The target is a bacterial response regulator.

Target sequence: MIKRILVIDDDEAIRKVFLLALEGTSFQVDTVSSGEKGIEMVQEQSYDLIYIDLKMPGMNGVDTLKKIRKINPDIPVYIITAYYGEFADQLTKAQADGLNFELMMKPLTMDQIVCLTRGILEGSTLY

Starting minibinder: SEDTEEKFYRLYFRSYLNQFLIAIRNGKTIDEALRLFKPYPNQGGKIFEEALKEALEILKERQ

Structures and outcomes alike are computed here, and no assay has measured them.

For the binder in complex with the target, the Phe8→Met, Arg25→Asp, Ile47→Val mutant is predicted to enhance affinity. On the binder's first helix, Met8 keeps the ring's contacts with target Tyr84, Ala88 and Leu91 and trades Leu103 for Thr92, so a flexible chain may suit this patch. Asp25 only grazes the target and Val47, on helix 3, has no lasting contact, but the contributions cannot be separated. This mutant becomes the incumbent.

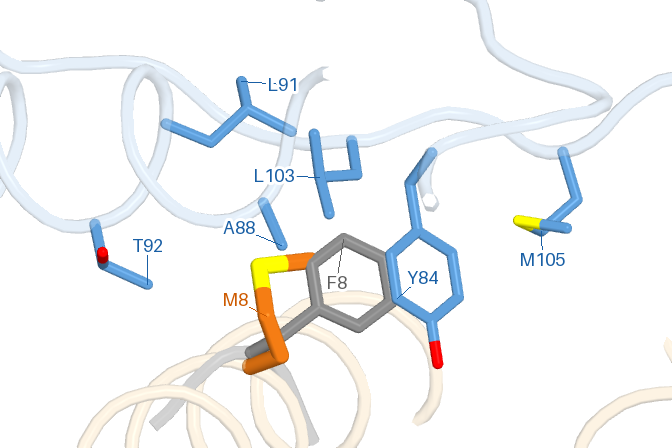
Phe8→Met near target Tyr84, Ala88, Leu91 and Thr92, with the old side chain gray, the new one orange and target residues blue. Throughout, dashed lines are the polar contacts of just the one model drawn; the description keeps to bonds found in a majority of the models.

The Gln19→Arg, Asn26→Gln mutant is expected to leave the binder far better able to bind. Arg19 gives up a hydrogen bond to the target's Leu103 backbone and lies against Met104 and Leu116. Further along helix 1, Gln26 meets target Cys115, Arg118 and Gly119 and hydrogen-bonds to Glu122, its extra methylene apparently supplying reach that Asn lacks. Both substitutions are carried forward.

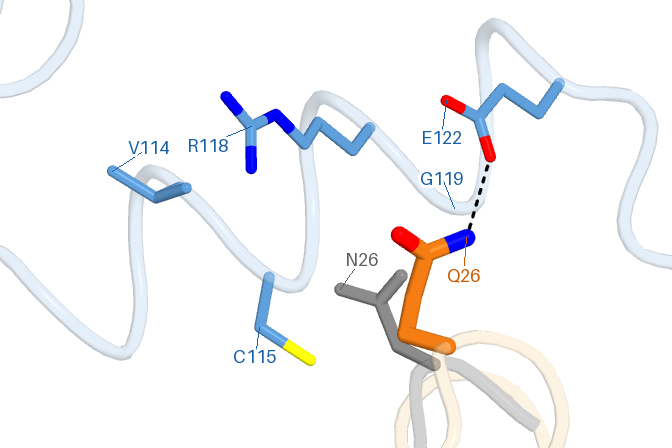
Asn26→Gln beside target Cys115, Arg118, Gly119 and Glu122.

With Gln26→Asp and Phe37→Met, predicted affinity falls far below the incumbent's. The complex cannot be modelled reliably, leaving only the old contacts to reason from. Asp26 would put a negative charge near target Glu122, while Met37 would remove a helix 2 ring from target Met104, Gln112, Cys115 and Leu116.

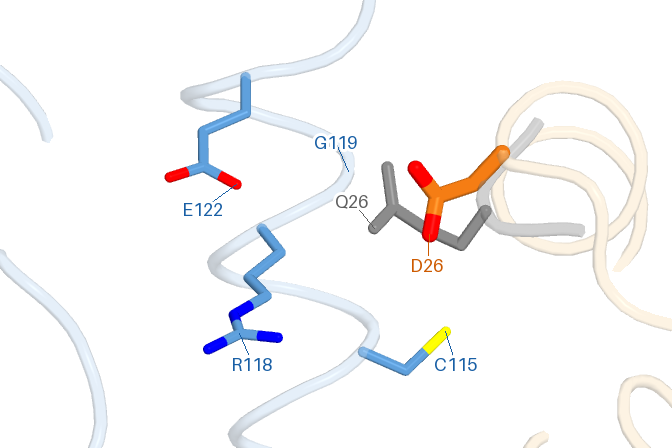
Gln26→Asp with target Cys115, Arg118 and Glu122.

Leu17→Val with Gln26→Phe is modelled as a strongly affinity-reducing change. The shorter Val17 no longer reaches target Tyr127, and binder Leu21 loses that ring too. Phe26 covers the glutamine's patch and adds target Leu126, but cannot hydrogen-bond to Glu122. Either loss could matter.

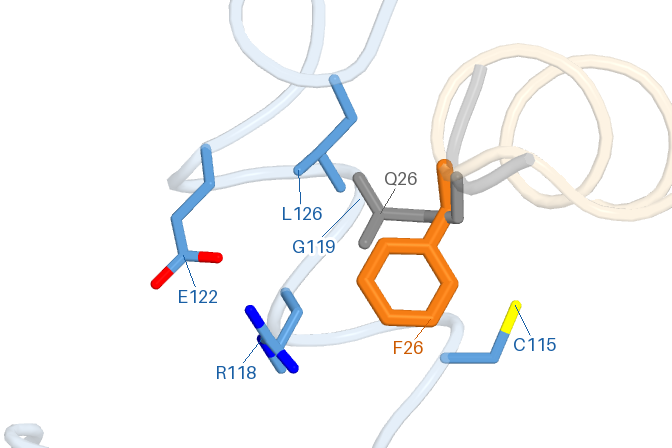
Gln26→Phe among target Cys115, Arg118, Glu122 and Leu126.

The Met8→Thr, Gln26→Met mutant is predicted to be far less able to bind. Thr8 hydrogen-bonds to target Tyr84 but abandons Ala88, Leu91 and Thr92. Met26, like Phe, keeps the packing without the bond to target Glu122, which suggests, without proving, that the amide matters.

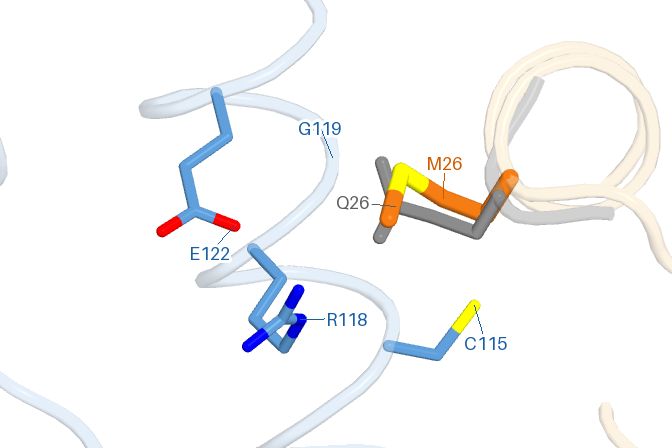
Gln26→Met beside target Cys115, Gly119 and Glu122.

With Leu21→Phe and Leu36→Ile, computed affinity drops sharply. Phe21, though larger, fails to hold target Tyr127, as do binder Arg14 and Leu17 in their packing against it. On helix 2, Ile36 keeps its backbone hydrogen bond to target Gln112 but loses Asp111, perhaps because it branches closer to the main chain.

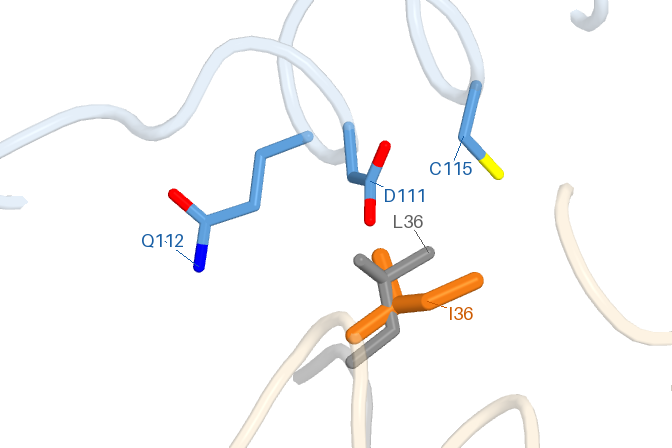
Leu36→Ile with target Asp111, Gln112 and Cys115.

Asn18→Arg with Arg19→Met is predicted to reduce affinity. Arg18 forms a salt bridge with target Glu102 but forfeits the asparagine's contact with Leu126 and its bond to the Tyr127 backbone. Met19 retains target Met104 and Leu116 and adds Tyr78. These gains seem not to repay a looser hold on the target's C-terminal tail.

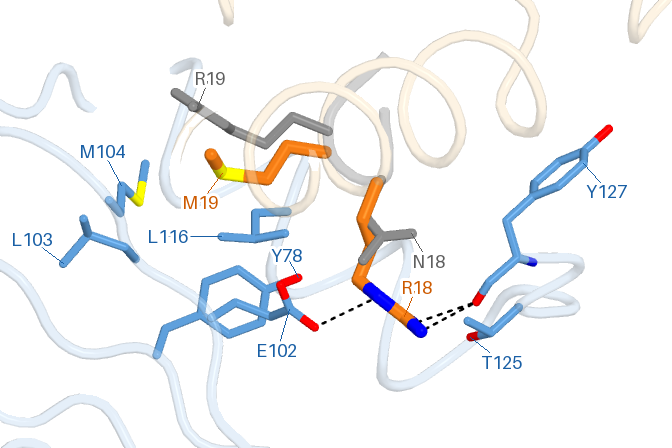
Asn18→Arg and Arg19→Met near target Tyr78, Glu102, Met104 and Tyr127.

The Lys7→Leu, Leu11→Ile, Phe48→His mutant is expected to bind less well than the incumbent. Leu7 still touches target Thr92, and His48, on helix 3, only brushes Met105. Ile11 adds target Leu91, Thr92 and Leu103 to the leucine's Gln95 and Phe101. The cost may lie further along the helix, where Arg14 and Leu17 stop packing against target Tyr127 and Asn18 loses its bond to Glu102.

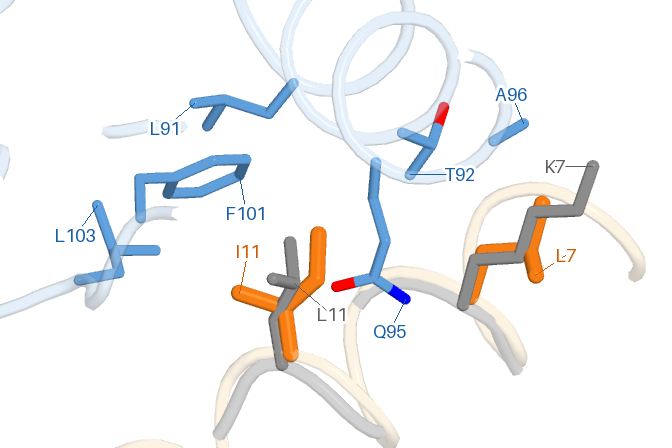
Leu11→Ile and Lys7→Leu with target Leu91, Thr92, Gln95 and Phe101.

With Lys7→Ile and Asp25→Asn, predicted affinity is greatly decreased. Ile7 keeps target Thr92 and gains Gln95, but Asn25 loses the hydrogen bond that Asp25 makes to target Ser124 in the incumbent. Binder contacts with target Leu126 and Tyr127 also fall away, so the carboxylate, a stronger acceptor, may help anchor the tail.

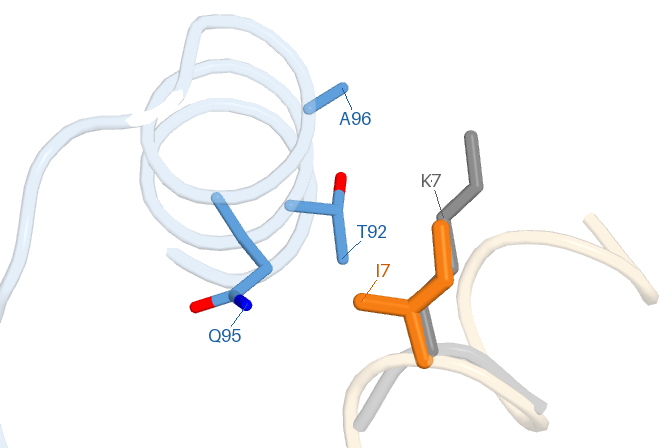
Lys7→Ile beside target Thr92, Gln95 and Ala96.

Ser15→Leu with Tyr40→Trp is computed to weaken binding severely, and no dependable arrangement of the complex emerges. In the incumbent, Ser15 hydrogen-bonds to the backbone of target Leu103, on a strand, while loop residue Tyr40 skims target Pro107. Leucine lacks the hydroxyl and may crowd the strand, although the bulkier Trp40 could also be responsible.

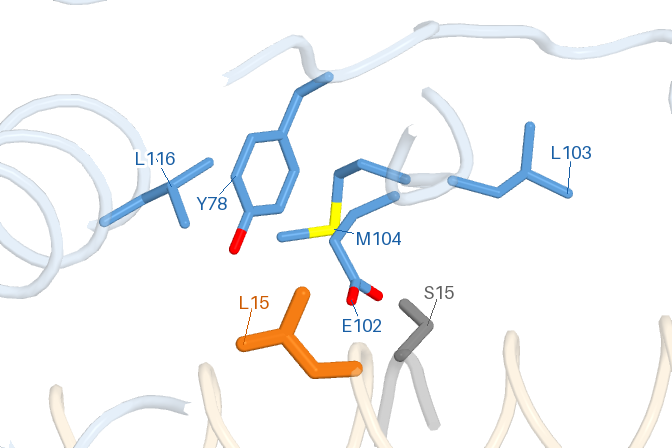
Ser15→Leu with target Glu102, Leu103 and Met104.

The Leu11→Ile, Asp25→Lys mutant is predicted to leave the binder less able to bind. Ile11 again broadens its packing, but Lys25 rests on target Ser124 without a hydrogen bond, and neighbouring Gln26 loses target Cys115 and Glu122. The charge reversal plausibly unsettles this end of helix 1.

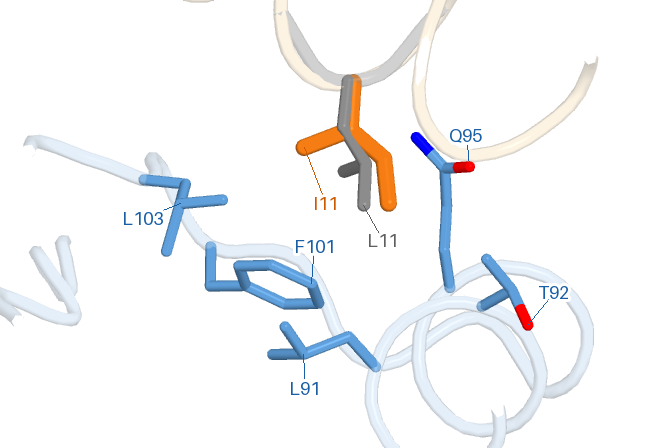
Leu11→Ile among target Leu91, Gln95, Phe101 and Leu103.

With Ser1→Asn and Leu11→Ser, modelled affinity is far lower than the incumbent's. Neither residue at position 1 engages the target steadily. Ser11 exchanges packing against target Gln95 and Phe101 for a hydrogen bond to Gln95, and binder Thr4 and Lys7 lose their contacts. Nonpolar bulk here probably seats the start of the helix.

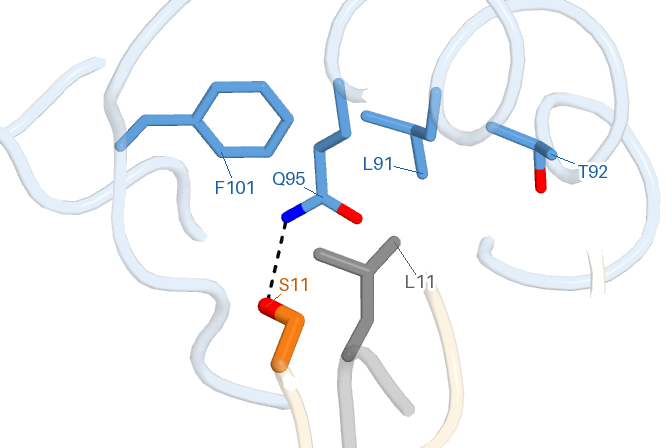
Leu11→Ser near target Gln95 and Phe101.

Leu11→Ile with Tyr12→Phe is predicted to be an affinity-enhancing change. Tyr12 only grazes target Tyr84, Leu103 and Met105, whereas Phe12 settles against them, presumably because this largely nonpolar surface need no longer accommodate a hydroxyl. Ile11 adds target Thr92 and Leu103, and the tail contacts survive. Since Ile11 also appears in two losing mutants, its own value remains uncertain. Both substitutions enter the incumbent.

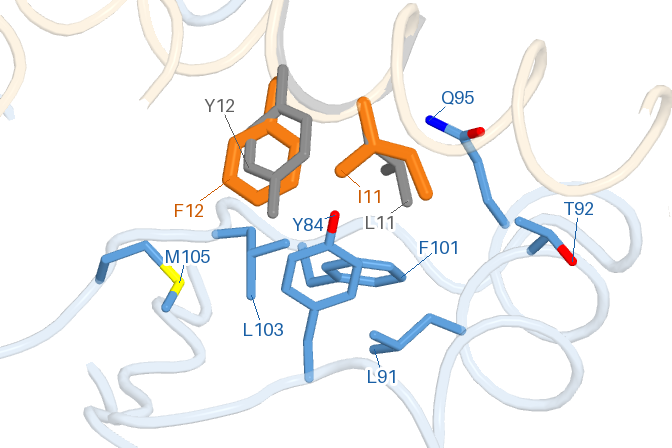
Leu11→Ile and Tyr12→Phe with target Tyr84, Phe101, Leu103 and Met105.

The Thr4→Val, Tyr9→Ala mutant is expected to be much less able to bind. Valine resembles threonine in shape and keeps target Ala88, but has no hydroxyl to offer Asp89. Position 9 makes no stable target contact before or after, so any effect of removing its ring is probably indirect.

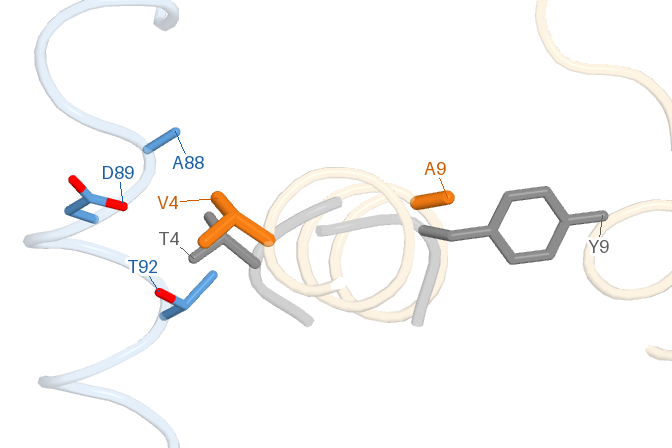
Thr4→Val and Tyr9→Ala with target Ala88, Asp89 and Thr92.

With Lys7→Leu and Asn18→Lys, predicted affinity decreases. Leu7 again preserves the contact with target Thr92. Lys18, like Arg before it, pairs with target Glu102 while losing Leu126 and the bond to the Tyr127 backbone. A short amide seems better suited to bridging strand and tail than a long cation.

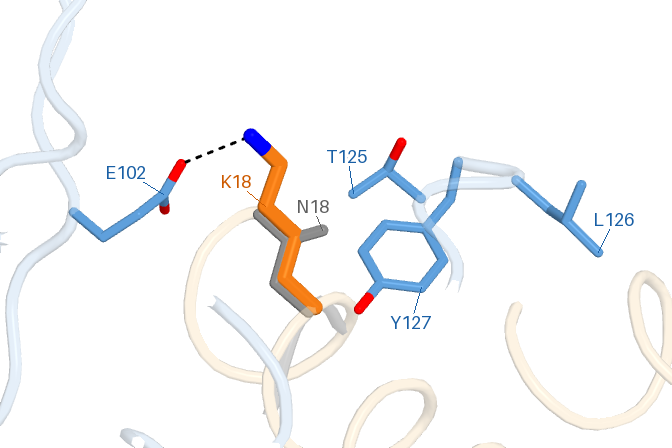
Asn18→Lys near target Glu102, Leu126 and Tyr127.

Pro39→Gln with Gln43→Ile is computed to reduce affinity greatly. In this binder loop, Gln39 makes only glancing contact with target Pro107 and Gln112, while Ile43 gives up the glutamine's packing against Met105. Losing the proline may loosen the loop, though the local contacts do not explain why helix 1 also sheds packing.

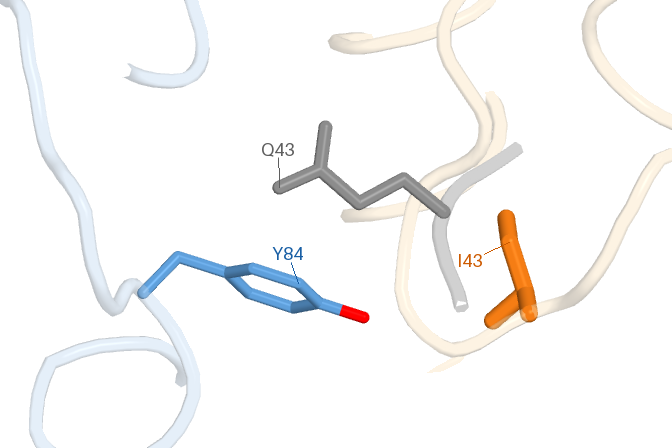
Gln43→Ile near target Tyr84, with the old binder laid onto the new pose.

The best design overall is the Leu11→Ile, Tyr12→Phe mutant, which also carries Phe8→Met, Gln19→Arg, Arg25→Asp, Asn26→Gln and Ile47→Val. Its interface is modelled with confidence, and it is predicted to bind far better than the starting design.

Final sequence: SEDTEEKMYRIFFRSYLNRFLIAIDQGKTIDEALRLFKPYPNQGGKVFEEALKEALEILKERQ

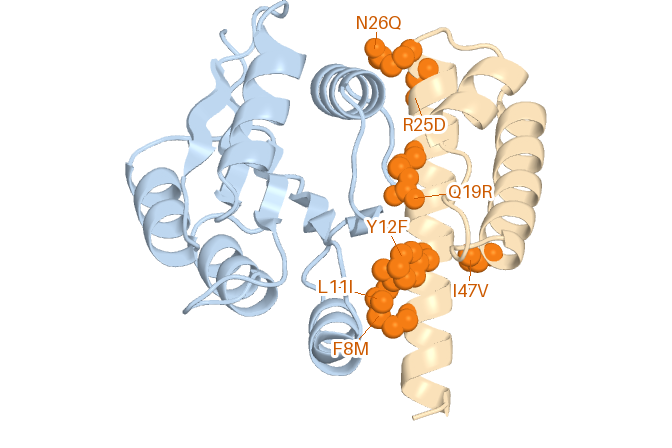
The final complex, with the target pale blue, the binder pale orange and side chains that differ from the start as orange spheres.

The predictions favor an interface carried mainly by binder helix 1, although every substitution comes with others and each preference is therefore an inference. The start of the helix wants a hydroxyl at position 4 for target Asp89, then nonpolar side chains such as Met8, Ile11 and Phe12 for the surface around target Tyr84, Leu91, Phe101 and Leu103. The middle wants small hydrogen-bonding residues, Ser15 and Asn18, at target Glu102 and Leu103, and a long Arg19 across Met104 and Leu116. At the far end, Asp25 and Gln26 supply partners for target Ser124 and Glu122, while Leu36 and Phe37 on helix 2 cover target Gln112 and Cys115.

The predictions disfavor small polar residues at binder positions 8 and 11, long cations at 18, and replacing the Gln26 amide. The most frequent warning is lost packing against target Tyr127, which binder Arg14, Leu17 and Leu21 hold: mutants that loosen it fare worse even when they gain contacts elsewhere.